Mutations in a nanobody against an ABM domain-containing protein

Target, a bacterial ABM domain-containing protein: MAVFAVFTGKGFTKQMYEALRVEVKWETRLAPGGLFHVCGFDAAGDLHVADVWESEEQMNAFVGTRLVPAFQKLGIPMPEVSVFPAHNVNVYPGASRFALK

Starting nanobody, numbered sequentially along the chain: QVQLQESGGGLVQAGGSLRLSCAASGRTSGSRPMGWFRQAPGKEREFVATIKGLKGITYYTDSVKGRFTISRDNAKNTVYLQMNSLKPDDTAVYYCAAMQPWEENIEDPELYEYWGQGTQVTVSS

The two are predicted to dock like this:
């Protein structure tokens, strides 16, 4: 069952996000089951991430084995997370420019 | 942030039933492990039951299996503990708790980062 996850990080800056991106390398060492990732920052500078995964188990494995150690190493606080069943998922043709590889 | 509020505790005679509720505030999903611990006077806080994941997999300590049922209502962001065939040994403060979805050791209270204030359950003979 595919899942939709929302992460919110108060005080989670662009610099923190980029440090994690470099440490975890999820764009080159692809997480099994990862389908979609978008990250933005609101007017207060707080992080918001939306993810789609093939399964809750694959998402939890990536977070638990790759993200949590990186947060601990870098001293970055974990964001809050909410996870939902993915009721409907669509990829519009224009999204192909964001594909990894 | 998740904030947890228990209700439904009270005094009941042995053999009776109670239903505890734990309302969660903030953004929650069905995937976050949520459950119950209890603490009797002079004892360590003890795992009782947890419900985990979108599939709602349930876990129970041996002493409550067959008597207690954990369930949830995702529309109300509420977890319930139905306690049947209560015994005096079930007398304790019952705490609702929640942990991150990726945590696997559901019986370890140190891995639960959100806690309610507790509700007293007293079972008289």
């Amino acid at each position: 069952m595919a899942v939709f996850a929302v992460f919110t990080g108060k005080g989670f800056t662009k610099q923190m996000y980029e440090a994690l991106r470099v440490e975890v390398k999820w764009e080159t060492r692809l997480a099994p089951g990862g389908l979609f990732h978008v990250c933005g920052f609101d007017a207060a500078g707080d992080l918001h991430v939306a993810d789609v995964w093939e399964s809750e188990e694959q998402m939890n494995a990536f977070v638990g084995t790759r993200l949590v150690p990186a947060f601990q190493k870098l001293g970055i606080p974990m964001p809050e997370v909410s996870v939902f069943p993915a009721h409907n998922v669509n990829v519009y043709p224009g999204a192909s420019r964001f594909a990894l590889k | 942030q998740v904030q947890l509020q228990e209700s439904g505790g009270g005094l009941v005679q042995a053999g009776g039933s109670l239903r505890l509720s734990c309302a969660a505030s903030g953004r929650t999903s069905g995937s976050r492990p949520m459950g119950w611990f209890r603490q009797a006077p002079g004892k360590e806080r003890e795992f009782v039951a947890t419900i985990k994941g979108l599939k709602g997999i349930t876990y129970y300590t041996d002493s409550v299996k067959g008597r207690f049922t954990i369930s949830r209502d995702n529309a109300k962001n509420t977890v319930y503990l139905q306690m049947n065939s209560l015994k005096p040994d079930d007398t304790a403060v019952y705490y609702c708790a929640a942990m991150q979805p990726w945590e696997e050791n559901i019986e370890d209270p140190e891995l639960y980062e959100y806690w309610g204030q507790g509700t007293q359950v007293t079972v008289s003979s």

All structures and effects were computed by structure prediction rather than measured in an assay.

Round 1. Binder glycine 53 (CDR2) was changed to serine, and glutamate 103 (CDR3) to tyrosine. Gly53 had grazed target Glu56, while Glu103 had no steady contact. The predicted effect was positive, and the variant became the running best. Ser53 hydrogen-bonded to Glu56, Tyr103 made no lasting contact, and binder Trp102 lost target Val68. The new bond may have helped, though neither mutation was tested alone.

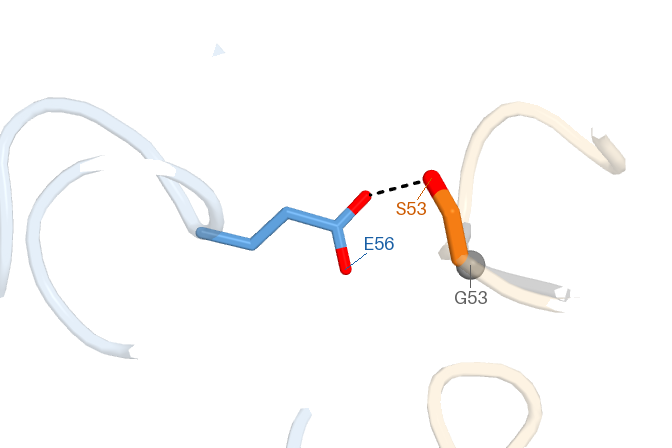
Glycine 53 to serine beside target Glu56, with the old side chain gray, the new one orange and target residues blue. The close-ups each come from a single predicted structure, whose polar contacts are dashed; the text follows the consensus of the predictions, so the two can differ.

Round 2. Binder arginine 27 (CDR1), which brushed target Ser82, became histidine, and glutamine 100 (CDR3), which skimmed target Pro79, Glu80 and Val81, became tyrosine. Together they had a positive predicted effect and were carried forward. His27 rested against Glu80, Tyr100 against target Met78, and binder Trp102 gained target Gly64 and Val68. Closer packing was a plausible cause.

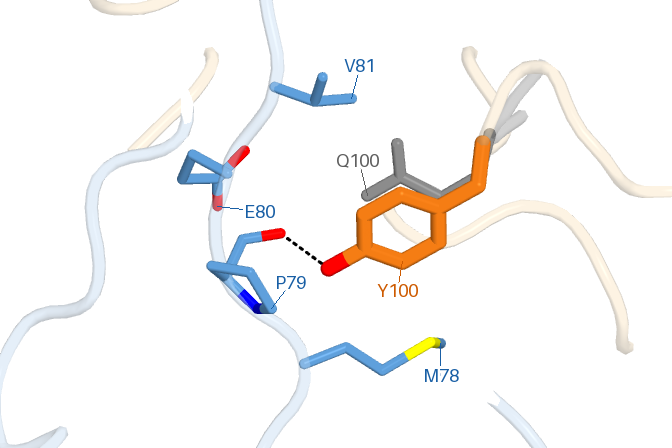
Glutamine 100 to tyrosine, with target Met78, Pro79, Glu80 and Val81.

Round 3. Binder serine 31 (CDR1) was mutated to lysine, and tyrosine 100 to phenylalanine. Ser31 had shared a backbone hydrogen bond with target Val83, and Tyr100 lay against Met78. The predicted effect was strongly negative. The complex could not be modelled reliably, leaving lysine's bulk and the missing tyrosine hydroxyl as possible causes.

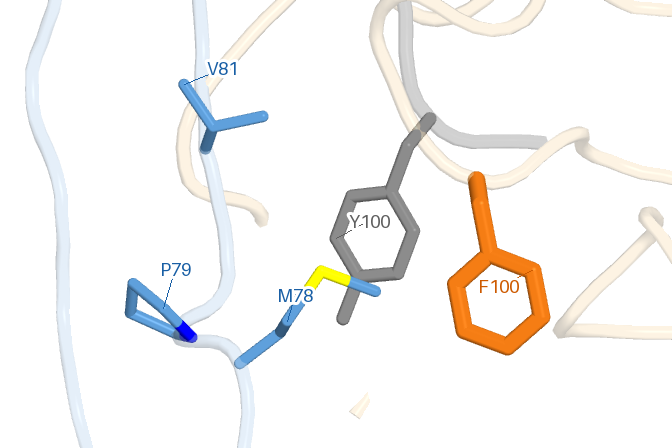
Tyrosine 100 to phenylalanine, overlaid on the earlier pose, with target Met78, Pro79 and Val81.

Round 4. Binder proline 101 (CDR3), which sat against target Val81, was replaced by valine. This alone had a large negative predicted effect. No dependable pose emerged. Valine is also nonpolar, so proline's shape or its restraint on the loop backbone probably mattered.

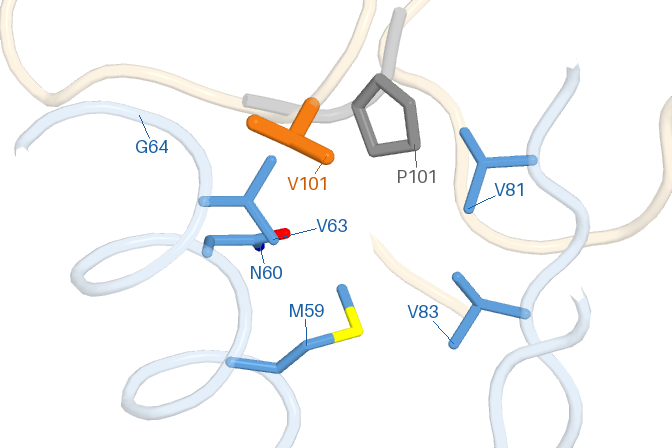
Proline 101 to valine, with target residues including Asn60, Val63 and Val81.

Round 5. Binder leucine 54 (CDR2) became valine, and tyrosine 114 (CDR3) became arginine. Leu54 had packed against target Met1, Glu56 and Pro85, with a backbone hydrogen bond to Glu56, and Tyr114 had hydrogen-bonded to target Glu80. Relative to the running best, the predicted effect was sharply negative. Arg114 formed a salt bridge with Glu80 and binder Tyr100 reached target Val81, but Val54 held no steady contact, perhaps being too short.

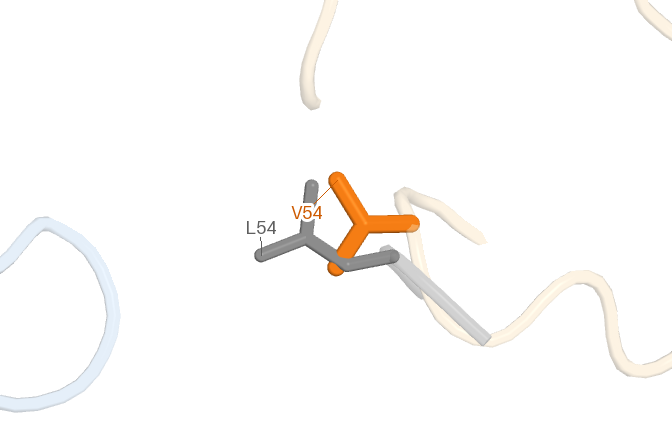
Leucine 54 to valine, with the old binder overlaid on the new pose and no target residue close enough to draw.

Round 6. Binder serine 29 (CDR1), lying against target Phe84, was changed to valine, and serine 31, backbone-bonded to target Val83, to aspartate. A strongly negative effect was predicted. The binder's placement became uncertain. As in round 3, Ser31 had been replaced, hinting that this strand favored a small, neutral neighbor, though both rounds included another mutation.

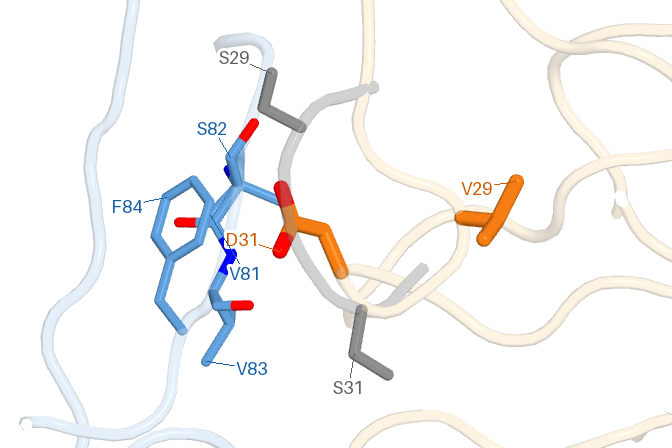
Serine 31 to aspartate and serine 29 to valine, overlaid on the earlier pose, with target Val81 to Phe84.

Round 7. Binder leucine 54 was changed to proline, and tyrosine 114 to histidine, at the contacts with target Met1, Glu56 and Pro85 and with Glu80, respectively. The pair's predicted effect was markedly negative. Pro54 disengaged, His114 only grazed Glu80, and the pose shifted. Binder His27 reached target Phe84 and Tyr100 moved from Met78 to Val81, while the Arg32–Glu80 salt bridge and Ser53–Glu56 bond disappeared. Proline's lack of a backbone NH may have contributed.

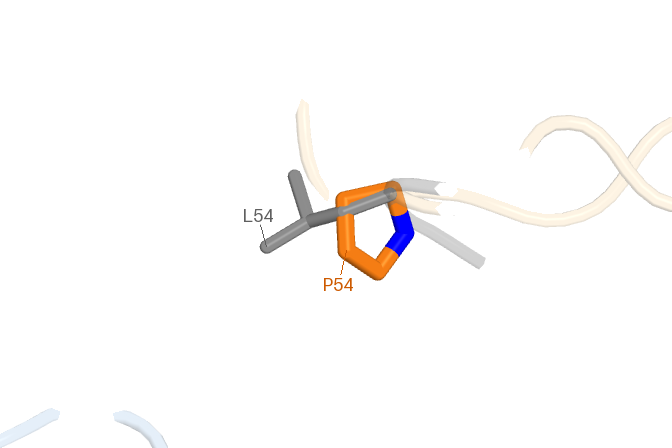
Leucine 54 to proline, with the old binder overlaid on the new pose and no target residue within drawing range.

Round 8. In CDR3, proline 101 became aspartate and tryptophan 102 became methionine. Pro101 had touched target Val81, and Trp102 had nestled among target Phe7, Asn60, Val63, Gly64, Val68, Met78 and Val81. The predicted effect was large and negative. No trustworthy pose was obtained. A charge and the loss of a broad ring could both have suited this mostly nonpolar patch poorly.

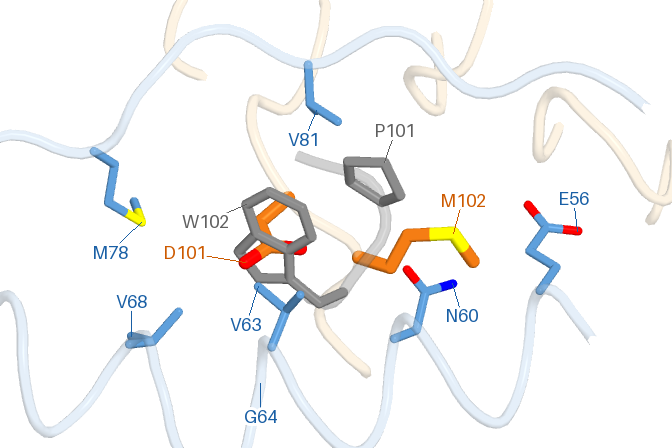
Tryptophan 102 to methionine and proline 101 to aspartate, overlaid on the earlier pose, with target residues including Val63, Met78 and Val81.

Round 9. Binder glycine 30 (CDR1), in glancing contact with target Val83 and Phe84, became arginine, and tyrosine 100, against Met78, reverted to glutamine. The effect was predicted to be negative. Arg30 found no steady partner and Gln100 merely brushed target Val81. Binder Arg32 lost its backbone bond to Val81, and Trp102 lost target Phe7, suggesting a looser fit.

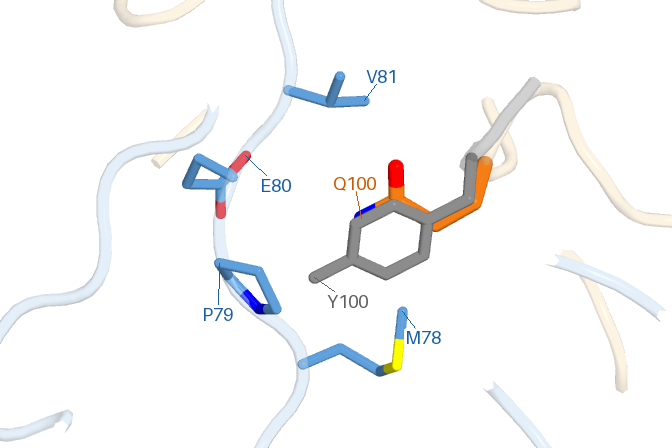
Tyrosine 100 to glutamine, with target Met78, Pro79, Glu80 and Val81.

Round 10. Binder histidine 27, resting on target Glu80, was mutated to serine, and leucine 54, against Met1, Glu56 and Pro85, to proline. Here the predicted effect was strongly negative. The pose could not be assigned with confidence. Pro54, shared with round 7, was the likelier cause.

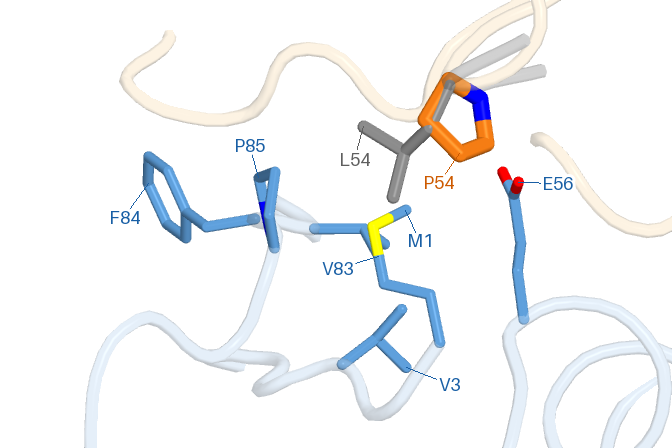
Leucine 54 to proline, overlaid on the earlier pose, with target residues including Met1, Glu56 and Pro85.

Round 11. Binder serine 29, beside target Phe84, became proline, and leucine 54, beside Met1, Glu56 and Pro85, became methionine. The predicted effect was roughly neutral, and the running best stood. Met54 kept the backbone bond to Glu56 and packed against target Val3, Glu56, Phe84 and Pro85, so its long nonpolar chain apparently substituted for leucine. Pro29 lost contact and binder Arg32 lost its Val81 bond, while binder Thr28 engaged target Ser82 and Phe84.

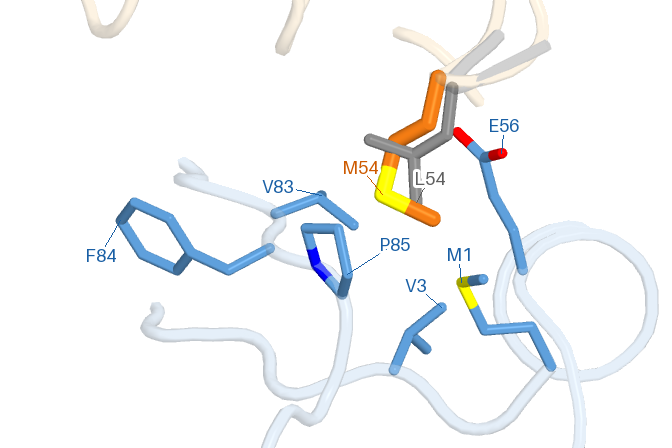
Leucine 54 to methionine, with target Met1, Val3, Glu56, Val83, Phe84 and Pro85.

Round 12. Binder histidine 27, which leaned on target Glu80, was changed to threonine. The predicted effect was negligible, and histidine stayed. Thr27 made no steady contact, implying that this packing was dispensable and that Tyr100 more likely explained round 2.

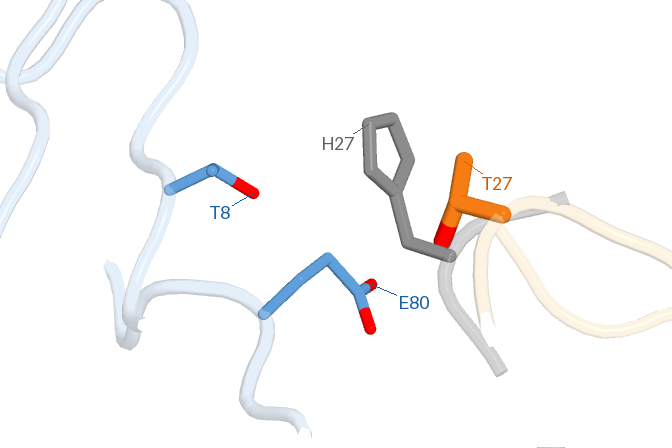
Histidine 27 to threonine, with target Thr8 and Glu80.

Round 13. Binder serine 53, hydrogen-bonded to target Glu56, was replaced by asparagine. Little change was predicted, and serine was retained. Asn53 packed against Glu56 without the bond, suggesting that either kind of contact sufficed.

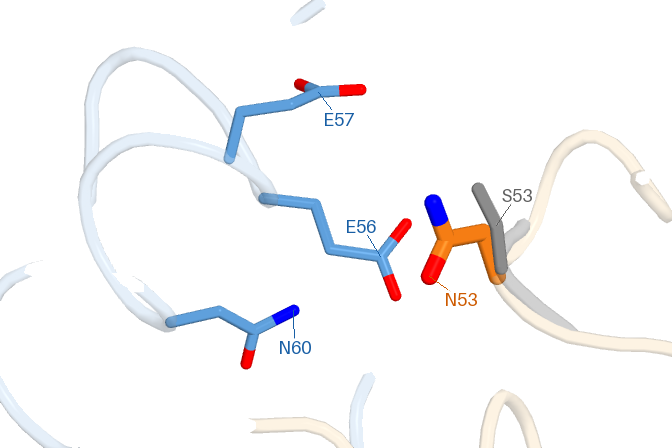
Serine 53 to asparagine, with target Glu56, Glu57 and Asn60.

Round 14. Binder tyrosine 100 became methionine, and tyrosine 103 reverted to glutamate. Tyr100 had packed against target Met78, which Tyr103 only grazed. The predicted effect came out negative. Met100 lightly touched target Met78, Pro79 and Val81, Glu103 had no steady partner, and binder Trp102 lost Phe7. Weaker packing at position 100, as in round 9, or the restored charge near an acidic surface may have been responsible.

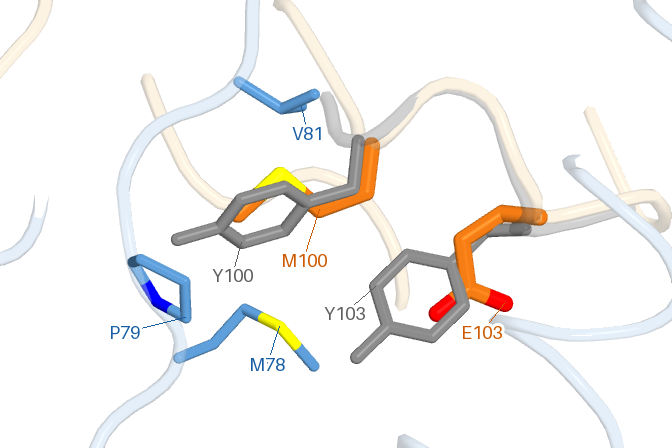
Tyrosine 100 to methionine and tyrosine 103 to glutamate, with target Met78, Pro79 and Val81.

Round 15. Binder leucine 54, in contact with target Met1, Glu56 and Pro85, was changed to alanine. On its own, this had a strongly negative predicted effect. Ala54 lost those contacts and the pose shifted, breaking the Arg32–Glu80 and Ser53–Glu56 interactions. Binder Tyr100 moved from target Met78 to Val81, and Pro101 met target Asn60. A long side chain at position 54 thus appeared to anchor the pose.

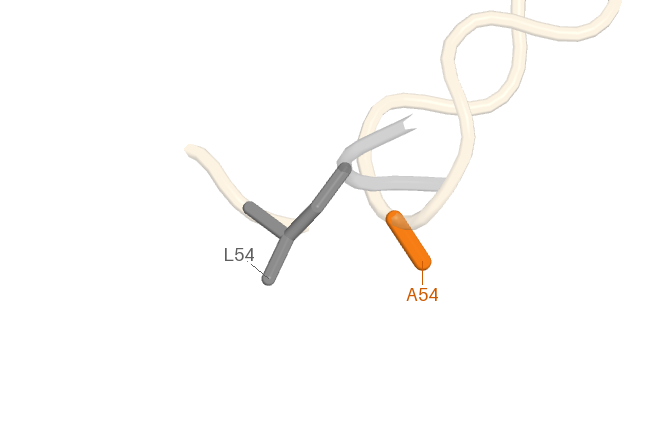
Leucine 54 to alanine, with the old binder overlaid on the new pose and no target residue near enough to show.

Round 16. Binder arginine 32 (CDR1) became tyrosine. It had formed a salt bridge with target Glu80 and a hydrogen bond to the Val81 backbone. The predicted effect was strongly positive, giving a new running best. Tyr32 hydrogen-bonded to both partners and also packed against Val81. Binder Ser31 bonded to the target Val83 backbone and Leu54 gained Val83 and Phe84, although Trp102 lost Val68. The ring probably added nonpolar contact while preserving the polar links.

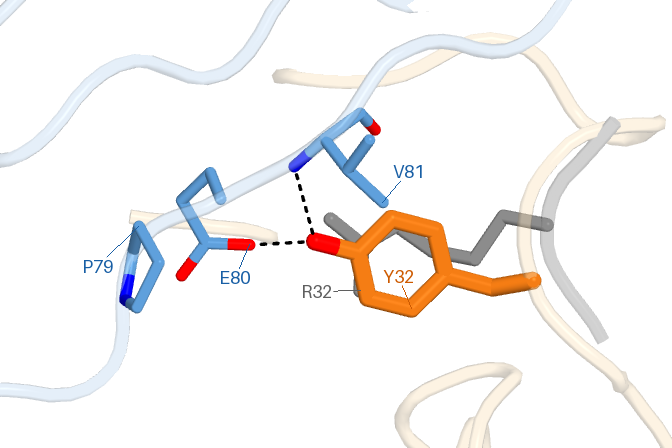
Arginine 32 to tyrosine, with target Pro79, Glu80 and Val81.

Round 17. Binder asparagine 105 (CDR3), which had no steady target contact, was mutated to aspartate. The predicted effect was essentially nil, and asparagine remained. Asp105 likewise stayed clear of the target, presumably too distant for its charge to matter.

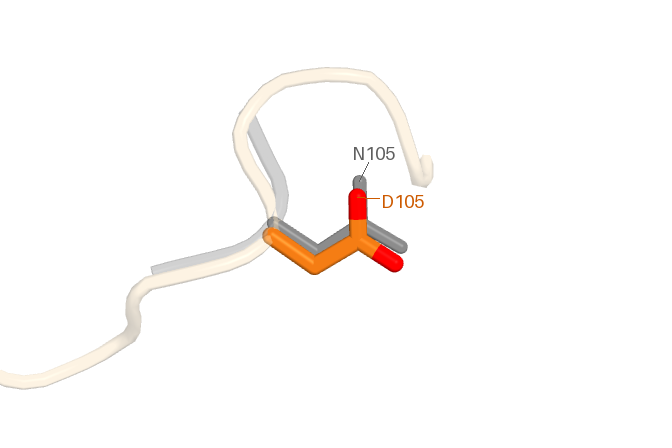
Asparagine 105 to aspartate, with no target residue close enough to draw.

The best design overall came from round 16 and carried His27, Tyr32, Ser53, Tyr100 and Tyr103. It had a confidently modelled interface and was predicted to be far better than the start.

Final nanobody: QVQLQESGGGLVQAGGSLRLSCAASGHTSGSYPMGWFRQAPGKEREFVATIKSLKGITYYTDSVKGRFTISRDNAKNTVYLQMNSLKPDDTAVYYCAAMYPWYENIEDPELYEYWGQGTQVTVSS

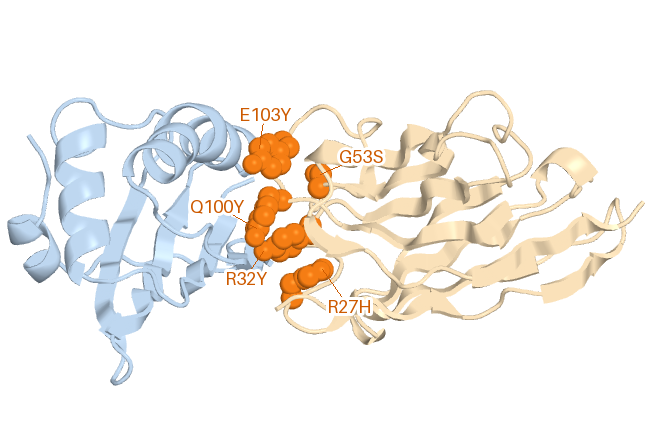
The final complex, with the target pale blue, the binder pale orange and side chains differing from the start as orange spheres.

The predictions favored a binder that combined nonpolar packing with hydrogen bonds along the target's Glu80–Pro85 strand. Binder position 54 needed a long nonpolar side chain, leucine or possibly methionine, near target Met1, Phe84 and Pro85. Tyrosine outperformed arginine at position 32, beside target Glu80 and Val81. In CDR3, the favored arrangement placed Tyr100 on target Met78, Pro101 on Val81 and Trp102 in the patch around Phe7, Val63 and Met78, although only the proline was tested alone.

Supporting polar links joined binder Ser31 to target Val83, Ser53 to Glu56, Lys55 to Glu57, and Tyr100 and Tyr114 to Glu80. Positions 27, 53 and 105 tolerated the single substitutions tried. The predictions argued against short side chains or proline at position 54, against replacing Pro101 and, less certainly, against charge at position 31 or losing the rings at 100 and 102.